Biochemist: The target is UPF0102 protein F6R98_01345 from Gammaproteobacteria: MKGGAARRDNAHLVSGRQAEDCALTFLEKNGLRLLDRNFLCRGGEIDLIMLDGVQLVFVEVRFRSSSRFGGAAESVDGRKQARIARAASWYMSSRRLDCPARFDVVAVSPGNEELKVDWIPDAFHGGES

The starting nanobody, numbered sequentially, is: QVQLQESGGGLVQAGGSLRVSCAASGRPVSDFAMAWFRQAPGKEREFLAAMSWSGSTVYGDSVRGRFTISRDYAKNSVDLQLDGLRPEDTAVYYCAAGIGGEPSWEPELVGYWGQGTQVTVSS

This is the structural model for those sequences.
């Protein structure tokens, strides 16, 4: 059993679940309401599905091990975008939703006393009309 | 941000007609879905009709054939024409804006509610 003299610095540890919960809390404080989370379909998944007033928002949550953010580090590559867009299309079709969709990215990283959040609304387009 | 204001409620005799209107501000009504609900005293809020973002319409079973939903782009409103009114149609009529879905809107799909307009149908 590993003894604890060199204890992990919990300020540097962020699990995917902690990052997702943090992103959800942050978005709710910004007026968005949760519709679904961890939505899975063939060929795709979506971390959070939110309602922003009259807009349907599909959210990709990114976990980072440090608080530094760069455009390239926060971008979602084209293959991932296609998977998210496919899942969004399936979600909208299965719920018979006829509305535009918005795709957001939320990057979560360690901060001094709490997790740091960088919210990028409309981060990419998934072919919604 | 969208704000909704209902108007057009009032007192009408059974068999009569009334038009309620929901004016939206902040965004054009062509940008989102809108719906009408009603709530009578002591009852749950009831879905009546919706118009999706693309203009598709859906009606609740209790009002199919009597109520007609439409958009008015000049007034930036979504209107509900109430025909063949009965005393049991007496309620507060609410408009809602959101993303909508079939077969009927669930309240959790609503982003904004109006304040309501009273419709009273006398026998």
């Amino acid at each position: 059993m590993k003894g604890g003299a060199a204890r992990r610095d919990n300020a540097h540890l962020v699990s995917g679940r902690q990052a997702e919960d943090c992103a959800l809390t942050f978005l709710e404080k910004n007026g968005l309401r949760l519709l679904d989370r961890n939505f899975l379909c063939r060929g795709g998944e979506i971390d959070l599905i939110m309602l922003d007033g009259v807009q349907l928002v599909f959210v990709e949550v990114r976990f980072r091990s440090s608080s530094r953010f760069g455009g390239a580090a926060e971008s979602v590559d084209g293959r991932k975008q296609a998977r998210i867009a496919r899942a969004a299309s399936w979600y909208m079709s299965s719920r018979r939703l006829d509305c535009p969709a918005r795709f957001d990215v939320v990057a979560v990283s360690p901060g001094n006393e709490e997790l740091k959040v960088d919210w990028i609304p409309d981060a990419f387009h998934g072919g919604e009309s | 941000q969208v704000q909704l204001q209902e108007s057009g409620g009032g007192l009408v005799q059974a068999g009569g007609s009334l038009r309620v209107s929901c004016a939206a501000s902040g965004r054009p009504v062509s940008d989102f879905a809108m719906a009408w609900f009603r709530q009578a005293p002591g009852k749950e809020r009831e879905f009546l009709a919706a118009m999706s973002w693309s203009g598709s319409t859906v009606y609740g079973d209790s009002v199919r054939g009597r109520f007609t939903i439409s958009r008015d782009y000049a007034k930036n409103s979504v209107d509900l024409q109430l025909d063949g009114l009965r005393p049991e149609d007496t309620a507060v009529y609410y408009c809602a804006a959101g993303i909508g879905g079939e077969p009927s809107w669930e309240p959790e799909l609503v982003g904004y509610w109006g304040q309501g307009t009273q419709v009273t149908v006398s026998s």

Structural biologist: Every structure and outcome here is computed, and none has been checked by experiment.

Biochemist: What happens with W53F in CDR2, plus I99L and L109V in CDR3?

Structural biologist: Predicted affinity falls sharply, and no reliable pose emerges. Originally, W53 lies against target D98, C99 and P100, I99 nestles among target L51, L56, L97 and C99, and L109 meets target L35. The replacements remain hydrophobic, so shape may matter.

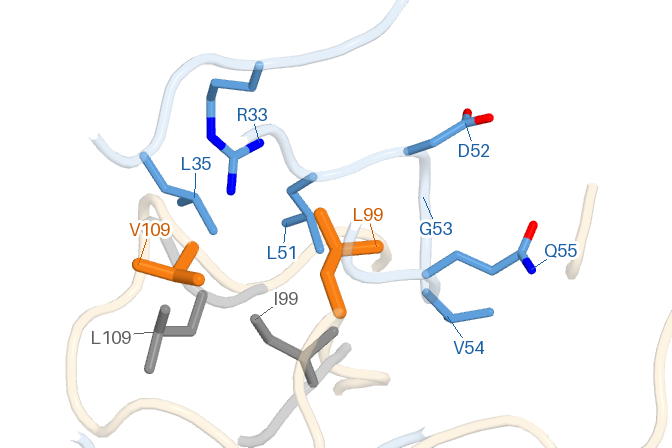
I99L and L109V overlaid on the starting pose near target L35 and L51, with old side chains gray, new ones orange and target residues blue. In every panel, a dashed line is a polar contact in that particular model; the text goes by what most predictions agree on, which may be fewer bonds.

Biochemist: And P103E with L109Y, both in CDR3?

Structural biologist: This candidate outperforms in silico and becomes the reference. P103 had no stable contact, whereas E103 forms a salt bridge with target R96, which binder E102 stops leaning on. Y109 rests against target L97 instead of L35. Either the charge pair or the broader ring could be responsible.

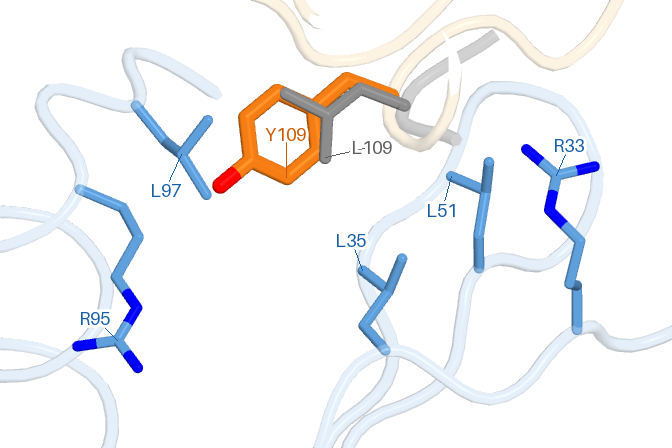
L109Y near target L35, L51 and L97.

Biochemist: What about R27Y and D31L in CDR1, with S104D in CDR3?

Structural biologist: The predicted effect is strongly negative, with no dependable pose. R27 lay against target Q55, while D31 and S104 only grazed target P100 and R95. Such light contacts don't explain the loss.

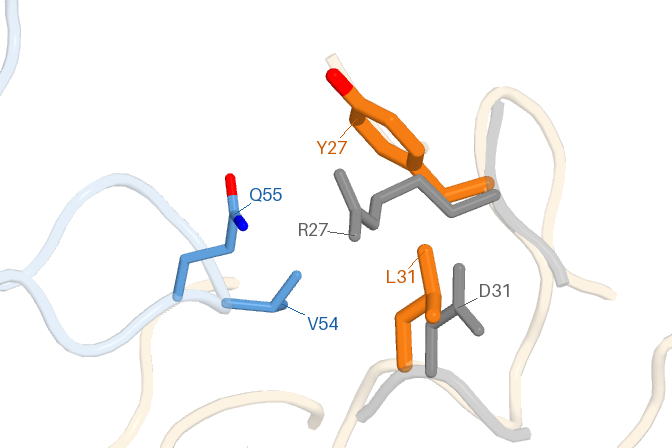
R27Y and D31L overlaid on the reference pose near target V54 and Q55.

Biochemist: Suppose we take S52T in CDR2 with E108R and V110A in CDR3?

Structural biologist: The score is essentially unchanged, so the reference stays. T52 keeps serine's hydrogen bond to target D98. Binder positions 108 and 110 still bond to target R33 through their backbones, which may explain their tolerance. R108 trades packing on target L35 for a bond to its backbone, and binder V2 leaves target V54.

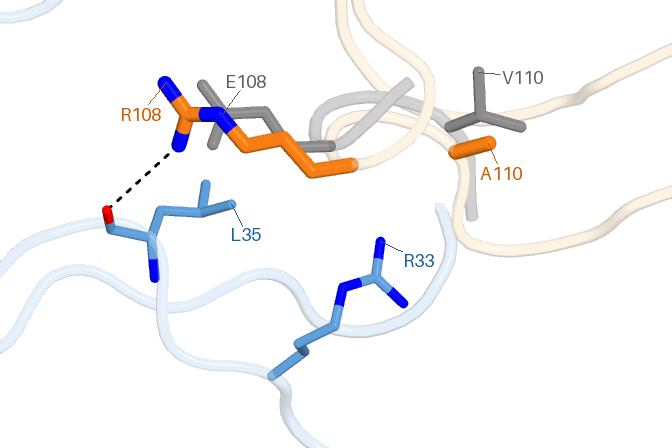
E108R and V110A beside target R33 and L35.

Biochemist: How do G100H, E103D and S104G fare in CDR3?

Structural biologist: They are inferior by the score. H100 gains a backbone bond to target D98, and binder E102 engages target R96. But the shorter D103 keeps only its salt bridge to R96, losing the packing, and binder S54 loses its backbone bond to D98. G104 makes no lasting contact. The gains apparently don't cover the losses.

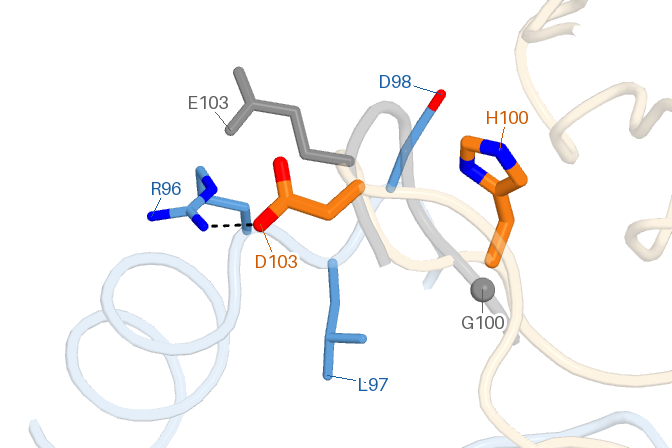
G100H and E103D near target R96, L97 and D98.

Biochemist: What do S52K, I99Q and E108Q do?

Structural biologist: They are predicted to destabilize the complex severely, leaving no credible pose. Lysine could pair with target D98, but may be too long to replace serine's close hydrogen bond. Glutamine at 99 would put a polar amide among the target's leucines. E108 had contacted target R33 and L35.

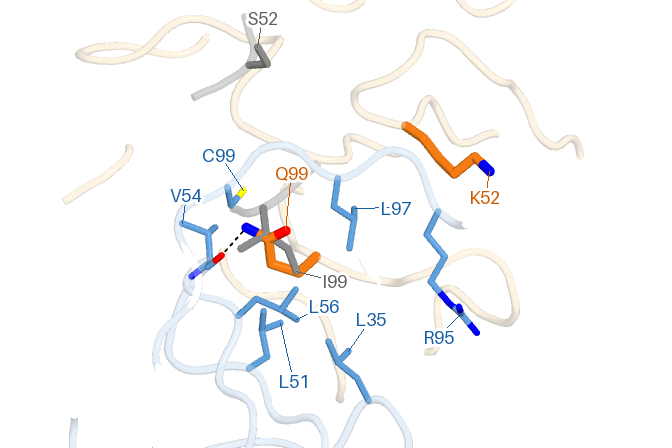
I99Q and S52K with target L51, L56, L97 and C99.

Biochemist: And R27K with Y109E?

Structural biologist: Predicted affinity drops steeply, and the pose shifts. Binder position 27 moves from target Q55 to V54. E109 loses the ring's contact with target L97 and merely brushes target R33 and L51. A carboxylate probably suits this greasy surface poorly.

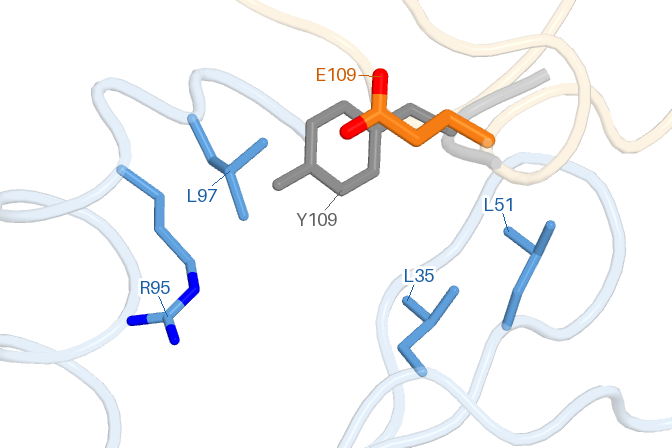
Y109E near target L35, L51 and L97.

Biochemist: What about G98L, I99F and V110W in CDR3?

Structural biologist: That candidate underperforms badly in silico, without a trustworthy pose. Binder G98 only skimmed target V54, I99 fitted the hydrophobic patch, and V110 bonded to target R33 through its backbone. Every replacement is larger, so crowding is plausible.

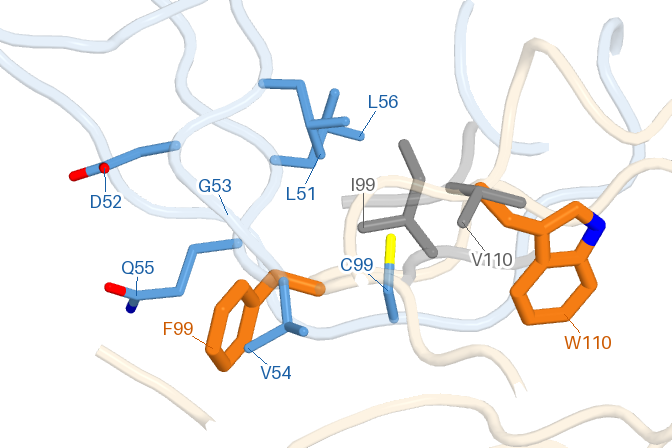
I99F and V110W overlaid on the reference pose near target L51, V54 and L56.

Biochemist: How about S52Y and I99S, with Y112F in CDR3?

Structural biologist: By the score it is far inferior, and its placement is unresolved. Serine would leave much of isoleucine's space empty, while tyrosine may be too bulky beside target D98. F112 retains the ring that lay on target G53 and V54, but loses the hydroxyl.

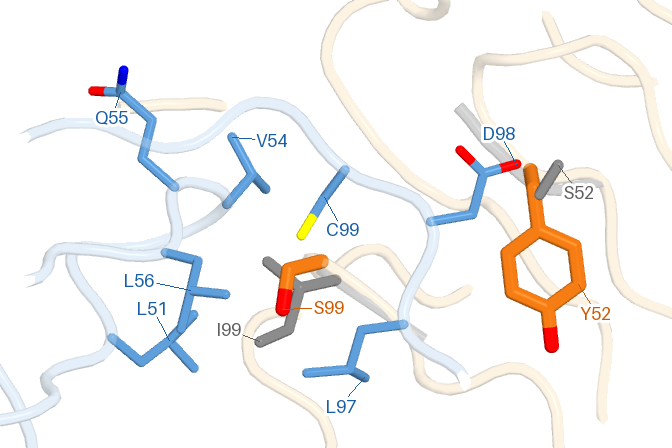
I99S and S52Y overlaid on the reference pose near target L56, L97 and D98.

Biochemist: And S52K paired with I99Y?

Structural biologist: The predicted effect is heavily negative, with no convincing pose. This replaces both the small hydroxyl side chain at target D98 and the branched hydrocarbon at target L51 and L56. Either larger residue might fit poorly.

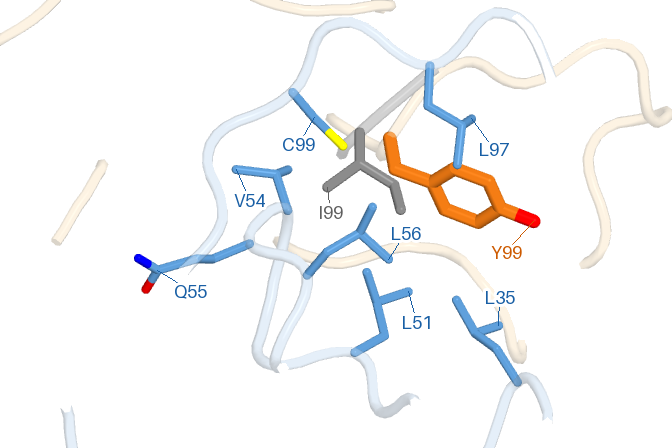
I99Y with target L51, V54, L56 and L97.

Biochemist: What comes of I99L with G101D in CDR3?

Structural biologist: Predicted affinity falls a long way, and the pose is uncertain. Leucine branches differently from isoleucine, which may spoil the fit. But binder G101 sat close to target R96, L97 and D98, so aspartate could also restrict the loop or repel D98.

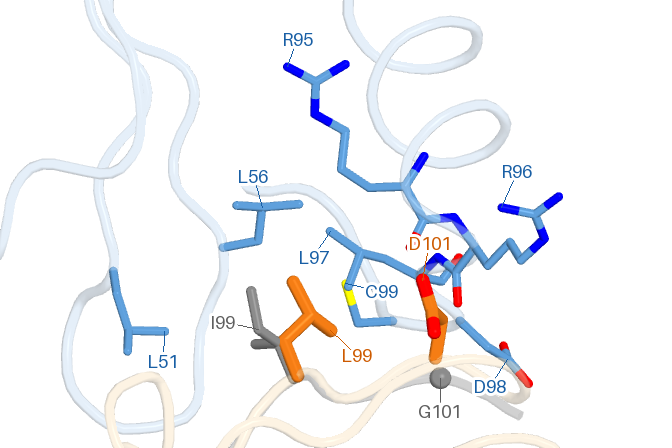
I99L and G101D overlaid on the reference pose near target L56, R96 and D98.

Biochemist: What about G100V, Y109S and V110A?

Structural biologist: Together they are predicted to destabilize the complex greatly, and no pose is reliable. A110 was tolerated in another combination, so suspicion falls on valine stiffening the loop near target L97 and D98, or on serine removing the ring that covered L97.

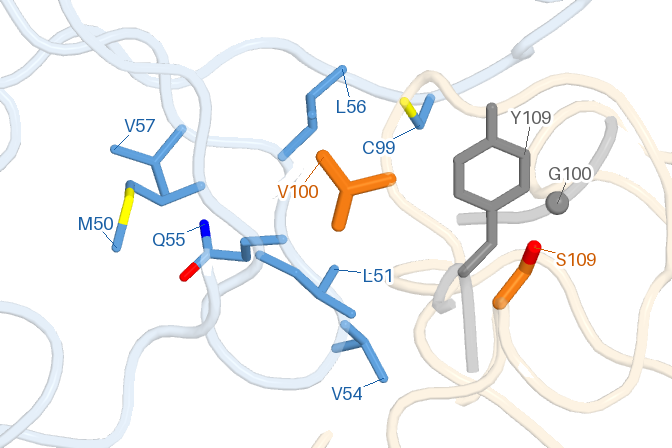
G100V and Y109S overlaid on the reference pose near target L51, V54 and L56.

Biochemist: And D31K with V110N?

Structural biologist: The pair underperforms by a wide margin in silico. K31 grazes target P100 just as aspartate did. N110 loses the backbone bond to target R33, and binder S54 loses its own to target D98. Since alanine kept the R33 bond, asparagine may be disturbing the local backbone.

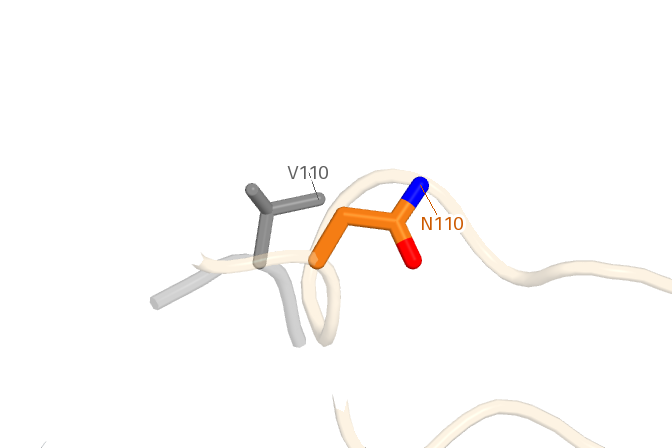
V110N, with no target residue close enough to draw.

Biochemist: How do R27Y and F32I in CDR1 go with Y109Q?

Structural biologist: The candidate is inferior by the score. Y27 moves from target Q55 to V54, which I32 touches as phenylalanine did. Q109 makes only glancing contact with target L51 and L97. Binder G100 and E102 gain backbone bonds to target D98 and R96, but these seemingly cannot offset the lost aromatic packing.

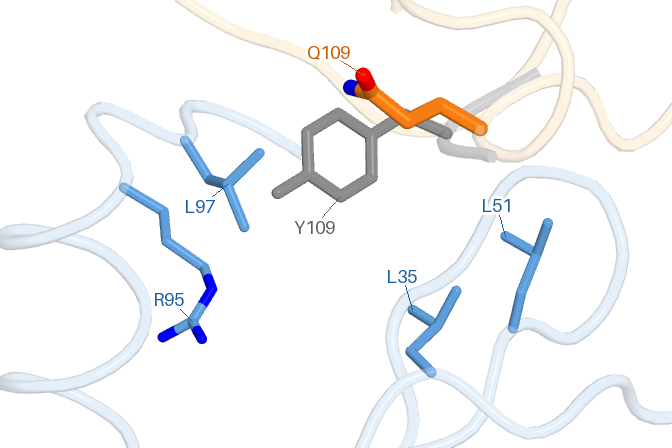
Y109Q near target L35, L51 and L97.

Biochemist: What about S52T and E108R with E102L in CDR3?

Structural biologist: The predicted effect is positive, and this becomes the reference. E102 hardly reached target R96, whereas L102 lies against it and forms a backbone-to-backbone bond. T52 keeps the bond to target D98, R108 bonds to target R33 and L35, and binder V2 again leaves target V54. S52T and E108R were neutral alongside V110A, which points toward leucine, though restoring V110 may also count.

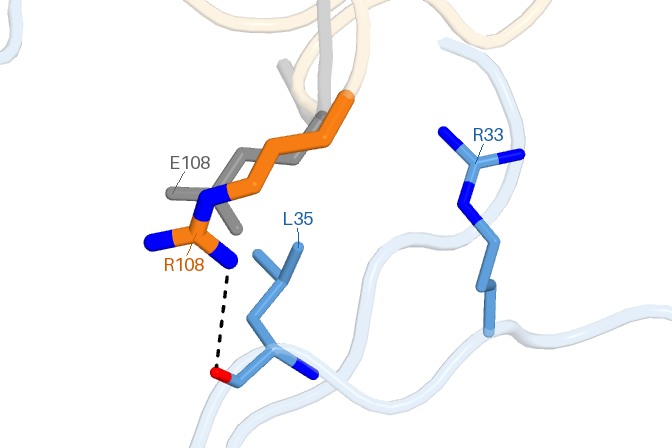
E108R beside target R33 and L35.

Biochemist: And W53V with R108Y?

Structural biologist: Predicted affinity plunges, with no believable pose. Valine cannot cover target D98, C99 and P100 as tryptophan did, and tyrosine is unlikely to reproduce arginine's bond to the backbone of target L35. Their separate effects are unknown.

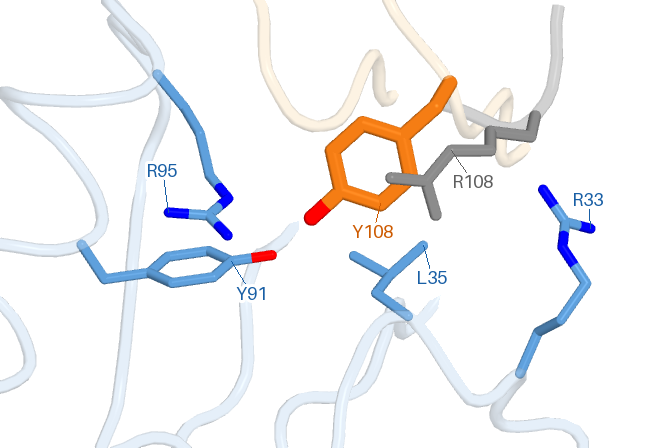
R108Y overlaid on the reference pose near target R33 and L35.

Biochemist: Which design comes out best overall?

Structural biologist: The one carrying S52T, E102L, P103E, E108R and L109Y. It is far superior to the start by the score, though its predicted interface is only moderately confident: QVQLQESGGGLVQAGGSLRVSCAASGRPVSDFAMAWFRQAPGKEREFLAAMTWSGSTVYGDSVRGRFTISRDYAKNSVDLQLDGLRPEDTAVYYCAAGIGGLESWEPRYVGYWGQGTQVTVSS

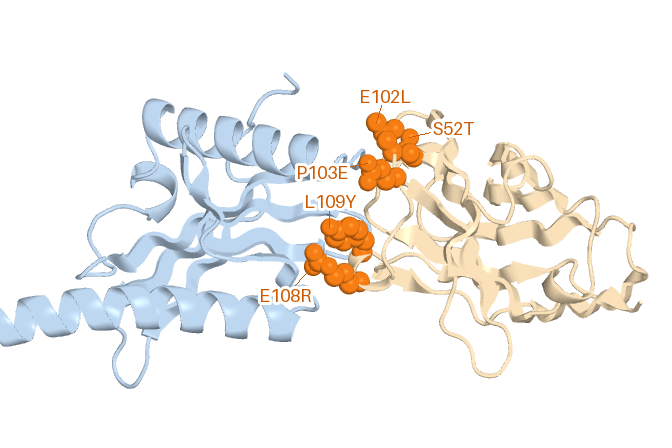
The final complex, with the target pale blue, the binder pale orange and the changed side chains as orange spheres.

Biochemist: So what does this target want from a binder?

Structural biologist: The predictions favor hydrophobic packing bordered by polar anchors. In CDR3, that means isoleucine at 99 against target L51, V54, L56 and C99, and a large hydrophobic side chain such as tyrosine at 109 over target L35 and L97. Binder L102 and E103 supply packing and opposite charge at target R96. The backbone at 108 and 110 holds target R33, with glutamate or arginine accepted at 108.

In CDR2, they favor serine or threonine at 52 and serine at 54 bonding to target D98, with tryptophan at 53 covering the neighboring loop. Binder F32 and Y112 rest on target V54.

They disfavor replacing I99 or W53, long or bulky residues at 52, small or polar ones at 109, and side chains at binder glycines 98, 100 and 101. Those substitutions always came with others, so each warning remains an inference.